# Antibody Fv variants against Aspergillus RBP protein

Target, RBP protein from Aspergillus: MAAAAAAMTPPPPTEILHLDTATGYRWILSEAERAHIASLLKTETDAITIRGNIMTQERRVCTHCGKHSGLDDLVHNALALGIHSDDFMLDVLQHGPKNTSPPHNLLCSNCGEQHEGTFMWIPALPW

Starting Fv, with heavy (H:) and light (L:) chains each numbered sequentially: VH: QVQLVQSGAEVKKPGASVKVSCKASGYTFTDFVINWMRQAPGQGLEWMGWIVTLIMYPTYADKFQGRVTFTLDTSISTAYMELSRLRSDDTAVYYCARNGSYEHFQIIQYWGQGTLVTVSS VL: DVVMTQSPLSLPVTLGQPASISCRSSQSLLDLDGKNMLHWYLQKPGQSPQLLIYLGSNRESGVPDRFSGSGSGTDFTLKISRVEAEDVGVYYCMQNDELPITFGQGTKLEIK

Predicted structure:
């Protein structure tokens, strides 16, 4: 029997935020995500200075290719759909988002398959 | 139909606290942010802050930090604003409001009817 | 904080005549996507504010086409081409480019 596709790499770090009635997830930016984002934005990895970003959804594993969802998928989707400029995305990756995103789907940047769940990212203010 | 219905008017003495409710309907409550504004009689609008409903995370304007608390009861799609240590200059109409979706990202679009809070000695 | 300055603060207008309201911000509201983070609201007497114009120049659904917004960066204008009786109220500009969200002082439009 063919083995089911599985995650081929360790999951990137996630910080769990335990709130009164809800759980939030800080997706901690991994070096692999930083490198991919730098390639997408045509910039250097050290220009990407945020520690991570708060999401309402935990990371997922792509059911088609095994990629772990990351901030690189968010950047890829925004650029591919023409939602945001390179400069806007770099500013977010340096200072955090100023505004909460609407709930949206997230597509795997490696294979285009949709991740399970609905994603919403939240301004990164000191907790 | 998006609707925000607020609790009724309140009369308070200086030093007391007030808690205003905002019941939402017509949408998925946890998908959006609830903003709070106030408007003193004959004056303009003032933003007090917002709360991200899914994770109950408030952001307060500096002016209100330490006196205001935003809370939620997601089981009844209701947001609350509590303002403590009331002063006469806290007399105002208090509004809750929801942001828009997609291209209306972070635009305050749907407003409650307002709640008059009167603080008098 | 971003200071929003409206002029005039009081605007008496004859029915059927045009009206113009200025809003000036203490810093540019043009974001890195090229969007002006400036919006216009009308508060009719006894009512909650309602959105008229978003992102500088886009009319909200259901807003009559006699309302138009223009400007960019720090200087914005709301125009009403022919004032009608139902246009009476207080007009506010609002910025959400930076927290805290801030409003202009309001322009009270009245029919003279």
């Amino acid at each position: 029997m063919a083995a089911a596709a599985a995650a081929m790499t360790p999951p990137p770090p996630t910080e769990i935020l335990h709130l009164d009635t809800a759980t939030g997830y800080r997706w901690i930016l991994s070096e692999a995500e930083r490198a991919h984002i730098a390639s997408l934005l045509k910039t250097e990895t050290d220009a990407i200075t945020i520690r991570g970003n708060i999401m309402t959804q935990e990371r997922r594993v792509c059911t088609h290719c095994g990629k772990h969802s990351g901030l690189d998928d968010l950047v890829h989707n925004a650029l591919a759909l023409g939602i945001h400029s390179d400069d806007f995305m770099l500013d977010v990756l340096q200072h955090g988002p100023k505004n909460t995103s609407p709930p949206h789907n997230l597509l795997c940047s490696n294979c285009g398959e949709q991740h399970e769940g609905t994603f919403m990212w939240i301004p990164a203010l000191p907790w | 139909q998006v609707q925000l219905v607020q609790s009724g008017a309140e009369v308070k003495k200086p030093g007391a606290s007030v808690k205003v409710s905002c019941k939402a309907s017509g949408y998925t409550f946890t998908d959006f942010v609830i903003n709070w504004m106030r408007q003193a009689p004959g004056q303009g609008l003032e933003w007090m802050g917002w709360i991200v409903t899914l994770i109950m995370y408030p952001t307060y304007a500096d002016k209100f930090q330490g006196r205001v608390t935003f809370t939620l009861d997601t089981s009844i799609s209701t947001a609350y604003m509590e303002l403590s240590r009331l002063r006469s200059d806290d007399t105002a109409v208090y509004y809750c409001a929801r942001n828009g979706s997609y291209e209306h990202f972070q635009i305050i679009q749907y407003w409650g009817q307002g709640t008059l809070v009167t603080v008098s000695s | 904080d971003v200071v929003m300055t409206q002029s005039p603060l009081s605007l008496p207008v004859t029915l059927g005549q045009p009206a113009s309201i200025s809003c000036r911000s203490s810093q540019s509201l043009l974001d890195l996507d090229g969007k002006n983070m400036l919006h216009w609201y009308l508060q009719k007497p006894g009512q909650s504010p309602q959105l008229l114009i978003y992102l500088g120049s886009n009319r909200e659904s259901g807003v009559p086409d006699r309302f138009s917004g223009s400007g960019s960066g720090t200087d914005f204008t709301l125009k009403i081409s022919r004032v009608e009786a139902e246009d009476v109220g207080v007009y506010y500009c609002m910025q959400n480019d930076e927290l805290p969200i801030t409003f202009g002082q309001g322009t009270k439009l009245e029919i003279k």

All structures and binding outcomes here are computed predictions, not assay measurements.

## 1. H:F105E

The H:F105E variant is built from the starting Fv, the first working design, and is predicted to be the weaker binder. H:F105 in CDR-H3 rests against target T100, S101 and P102, whereas the variant cannot be placed reliably. A charged glutamate is probably a poor substitute for a ring lying against proline.

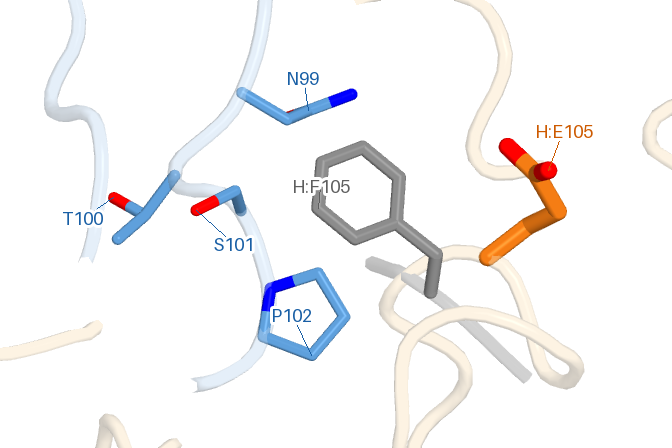
H:F105E near target T100, S101 and P102, with the old side chain gray, the new one orange and target residues blue. In every panel, a dashed line is a polar contact in that particular model; the text goes by what most predictions agree on, which may be fewer bonds.

## 2. L:D33N

L:D33N is a large predicted regression from the working design. L:D33 in CDR-L1 hydrogen-bonds to target H84 and S85, including the S85 backbone, and lies against H84 and F88. Asparagine gives no dependable binding mode despite its similar size, suggesting that the site needs the carboxylate's charge or its paired acceptor oxygens.

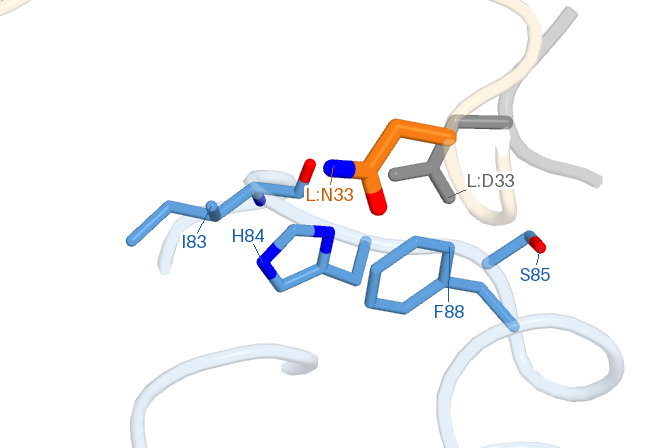
L:D33N overlaid on the earlier pose, near target H84, S85 and F88.

## 3. H:F32N and L:I101Y

With H:F32N and L:I101Y, modelled association is strongly favored, and this variant becomes the working design. In CDR-L3, L:I101 makes no consistent target contact, while L:Y101 packs against target N99 and hydrogen-bonds to it. Neither H:F32 nor H:N32, in CDR-H1, steadily touches the target.

Elsewhere, H:W50 gains target T100 and P123, and H:I55 gains T23, while H:V33 and H:F105 lose T100. Tyrosine's reach and hydroxyl offer a plausible explanation, but neither mutation is tested alone.

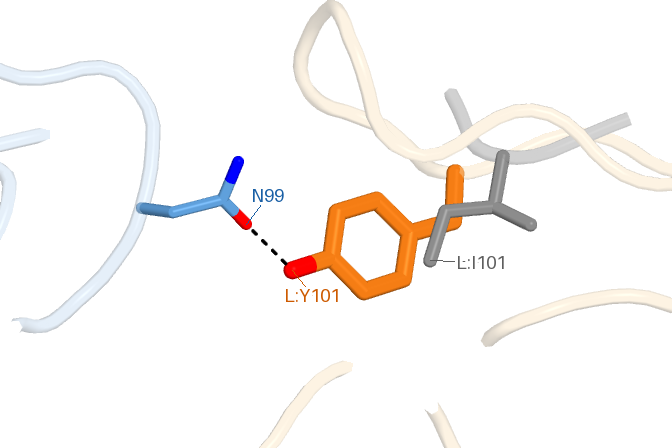
L:I101Y beside target N99.

## 4. H:L54Y

The predicted interaction suffers with H:L54Y, and leucine stays. Both side chains at this CDR-H2 position contact target T56. Nearby, H:Y57 picks up target L125 and H:M56 loses A22. The larger ring finds no new partner, though these small shifts do not clearly explain the decline.

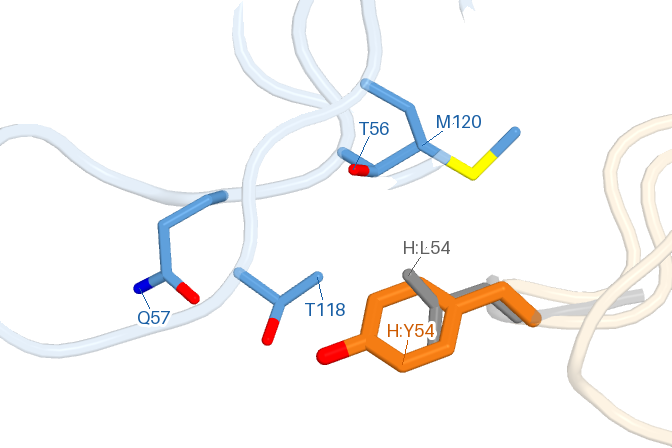
H:L54Y near target T56, T118 and M120.

## 5. H:Y57L

Built from the working design, the H:Y57L variant is predicted to bind about equally well and is not kept. H:Y57 in CDR-H2 sits against target L19, I54 and I122, while leucine meets A22, I122 and W127. This nonpolar patch appears to accept either an aromatic or an aliphatic side chain.

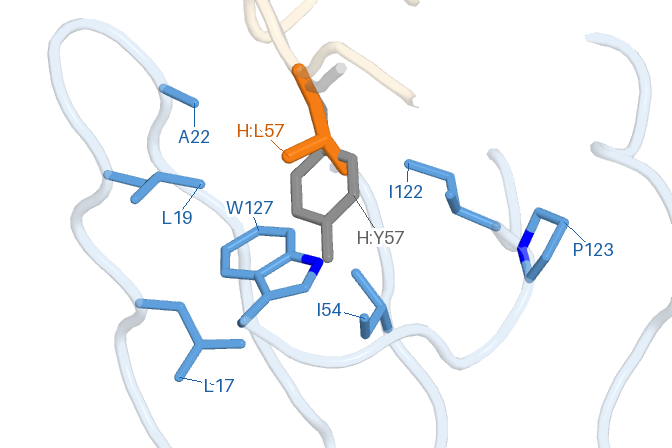
H:Y57L among target L19, A22, I54, I122 and W127.

## 6. L:D33S

L:D33S marks a steep regression in computed binding, and aspartate stays. Whereas L:D33 hydrogen-bonds to target H84 and S85, the serine variant has no well-defined placement. Serine can form hydrogen bonds, but may be too short and lacks the charge.

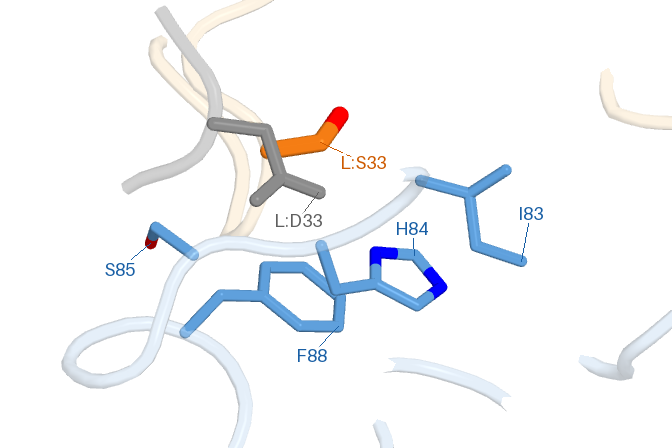
L:D33S overlaid on the earlier pose, near target H84, S85 and F88.

## 7. H:Y57E

For the binder carrying H:Y57E, predicted association is strongly disfavored relative to the working design. Tyrosine covers target L19, I54 and I122, and no reliable complex emerges with glutamate. The likely cost is stripping water from a carboxylate beside hydrocarbon side chains.

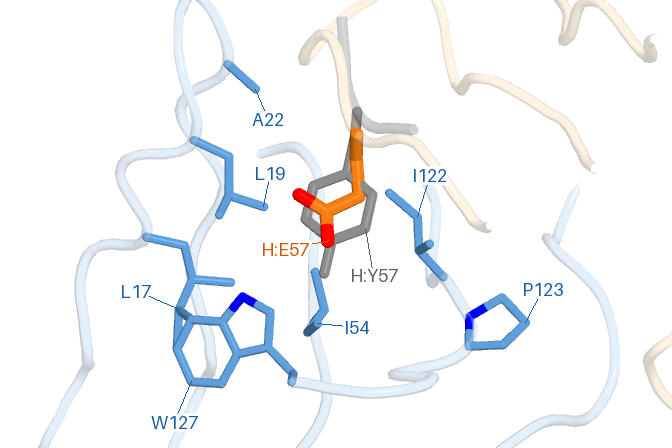
H:Y57E overlaid on the earlier pose, near target L19, I54 and I122.

## 8. L:D33I and L:N96Q

With L:D33I and L:N96Q, the modelled interaction suffers badly, and neither is kept. In the working design, L:D33 hydrogen-bonds to target H84 and S85, and the backbone of L:N96 in CDR-L3 bonds to target N99. The variant's contacts are uncertain. Isoleucine's side chain cannot hydrogen-bond, which fits the other losses at L:D33, but L:N96Q may also contribute.

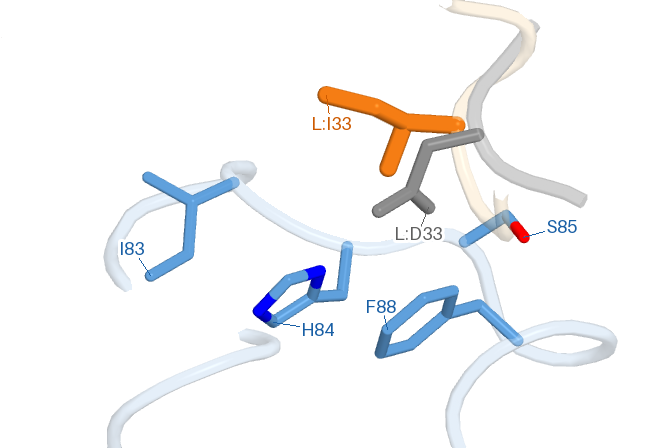
L:D33I overlaid on the earlier pose, near target H84, S85 and F88.

## 9. H:F105W

The H:F105W variant is predicted to be the stronger binder and becomes the working design. Tryptophan retains phenylalanine's packing against target S101, P102, P103 and M120, and adds hydrogen bonds to T100 and to the backbone of T100 and S101. H:I55 loses target T23. A broad ring system with an NH donor seems well matched to a loop offering both proline surfaces and polar groups.

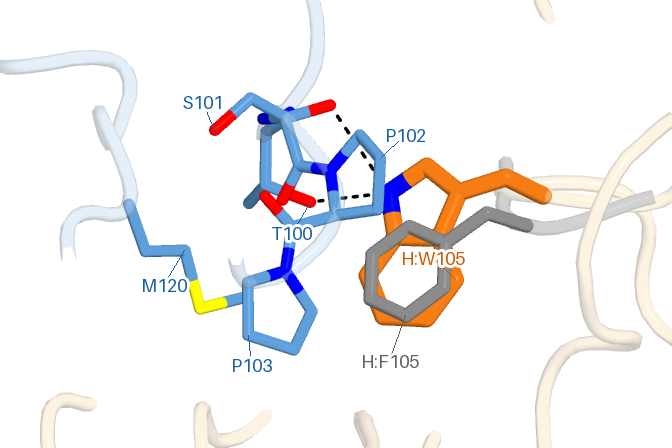
H:F105W beside target T100 to P103 and M120.

## 10. H:Y57D

H:Y57D is a large predicted step back from the working design. It removes the ring that meets target L19, I54 and I122, and leaves the binding mode unresolved. Together with the glutamate and leucine results, this suggests that the patch tolerates a change of shape but not a negative charge.

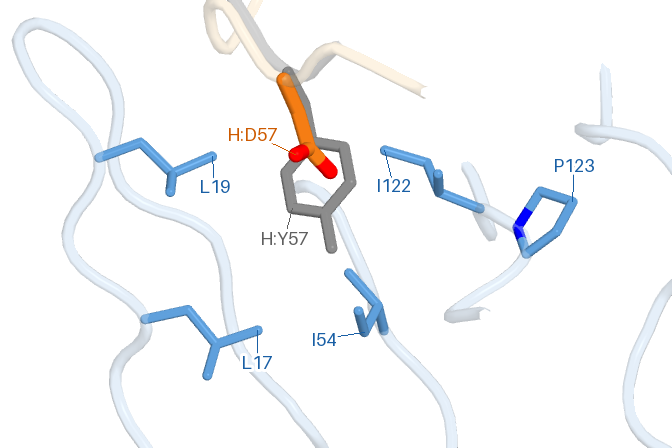
H:Y57D overlaid on the earlier pose, near target L19, I54 and I122.

## 11. H:I55F and L:L99I

With H:I55F and L:L99I, computed association is disfavored, and the working design stands. In CDR-H2, H:F55 keeps isoleucine's contacts with target T56 and I122 and extends to L19, A22, T23 and G24. In CDR-L3, L:L99 lies against target P123, whereas L:I99 only grazes K98.

H:W50 gains target N99, but packing is lost between H:L54 and T118, H:Y57 and I54, and L:Y101 and N99. These losses may outweigh the ring's wider reach, although the effects of the two mutations cannot be separated.

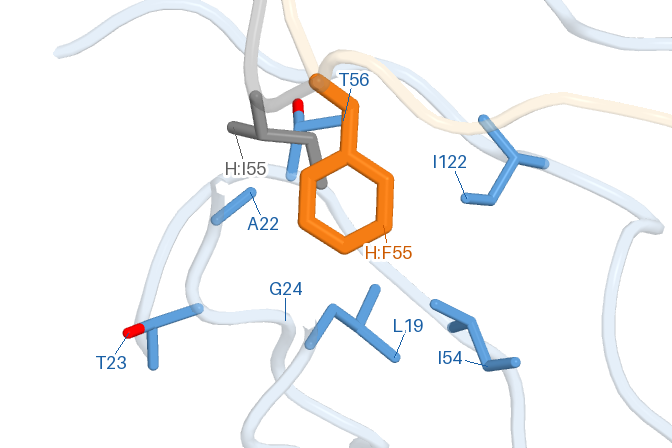
H:I55F among target L19, A22, T23, G24, T56 and I122.

## 12. H:M56G

The predicted interaction benefits from H:M56G, which enters the working design. H:M56 in CDR-H2 only brushes target T21 and A22, and glycine stays in marginal contact with A22. H:T59 and L:L99 both gain target L125. Removing a little-used side chain, or freeing the backbone, may let other residues settle against the target.

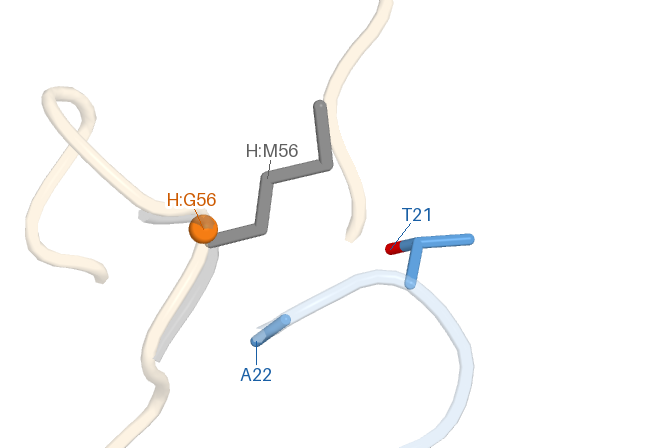
H:M56G near target T21 and A22.

## 13. H:W105S

The H:W105S variant is expected to bind much more weakly than the working design. Tryptophan spans target T100 to P103 and reaches M120, while serine retains only P102 and none of the hydrogen bonds. Its hydroxyl apparently cannot compensate for the missing indole.

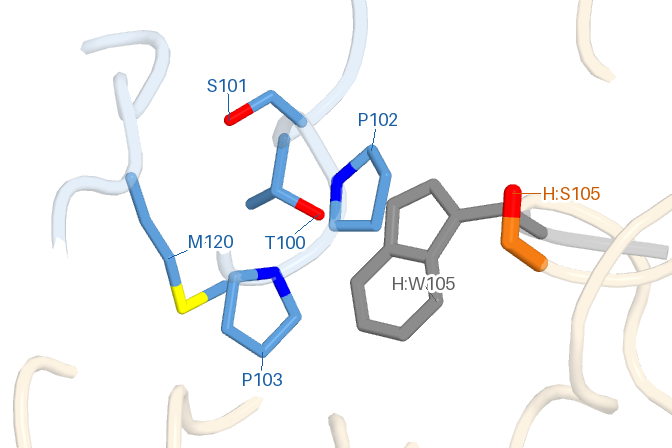
H:W105S beside target T100 to P103 and M120.

## 14. H:W50Q and H:W105Y

H:W50Q with H:W105Y is a predicted regression, so both tryptophans stay. H:W50 in CDR-H2 packs against target T100 and P123, while glutamine just skims T100. H:Y105 lacks tryptophan's hydrogen bonds and only lightly touches target F88 and P102.

H:V33 gains target T100, H:H104 gains I83, and the packing of H:Q106 moves from N99 to S101. Both mutated sites lose contact, so either could account for the decline.

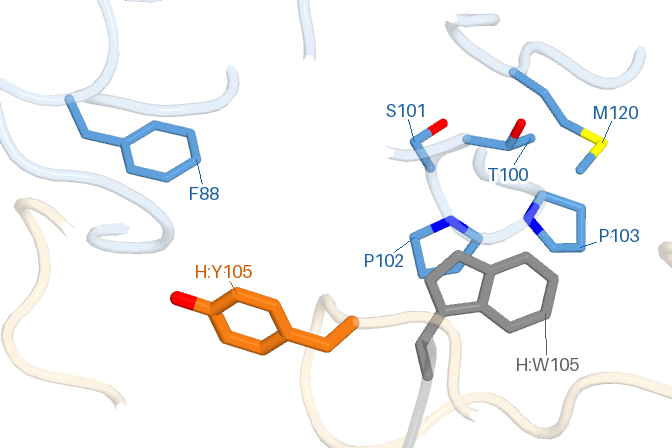
H:W105Y near target F88, T100 to P103 and M120.

## 15. L:D33F

For the binder carrying L:D33F, modelled association is heavily disfavored, and the mutation is dropped. The variant yields no trustworthy pose. A phenyl ring might seem to suit target H84 and F88, but it cannot replace aspartate's hydrogen bonds to H84 and S85, and it may crowd the site.

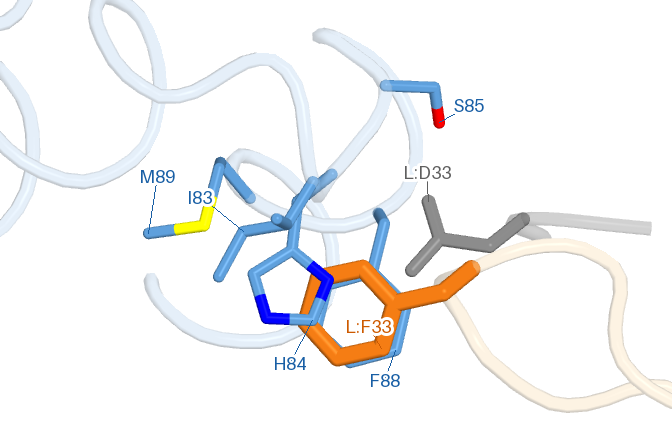
L:D33F overlaid on the earlier pose, near target H84, S85 and F88.

## Final design and target preferences

Design 12 ranks highest and is predicted to bind far better than the starting Fv, with a confidently modelled interface. It carries H:F32N, H:M56G, H:F105W and L:I101Y.

Final sequence: VH: QVQLVQSGAEVKKPGASVKVSCKASGYTFTDNVINWMRQAPGQGLEWMGWIVTLIGYPTYADKFQGRVTFTLDTSISTAYMELSRLRSDDTAVYYCARNGSYEHWQIIQYWGQGTLVTVSS VL: DVVMTQSPLSLPVTLGQPASISCRSSQSLLDLDGKNMLHWYLQKPGQSPQLLIYLGSNRESGVPDRFSGSGSGTDFTLKISRVEAEDVGVYYCMQNDELPYTFGQGTKLEIK

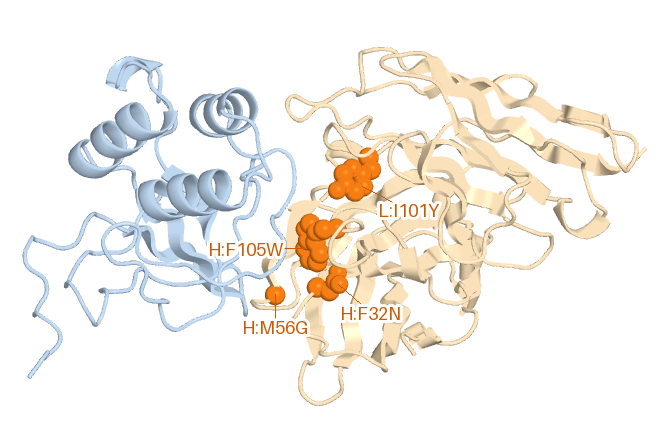
The final complex, with the target pale blue, the binder pale orange and side chains that differ from the start as orange spheres.

The predictions favor an interface built around L:D33, H:W105 and H:Y57. Aspartate is preferred against target H84 and S85, where even asparagine fares poorly. Tryptophan best suits the target's T100 to P103 loop, combining broad packing with hydrogen bonds. The patch around target I122 calls for a largely nonpolar partner, either H:Y57 or a leucine in its place.

The predictions also favor H:G56 over methionine. L:Y101 against target N99 and H:W50 against target T100 and P123 look useful, although their support comes only from paired mutations.

The changes to avoid are replacing L:D33, putting an acidic residue in place of H:Y57, and using a small or acidic one where H:W105 sits. Larger rings at H:L54 or H:I55, the latter tested only in a pair, bring no predicted advantage.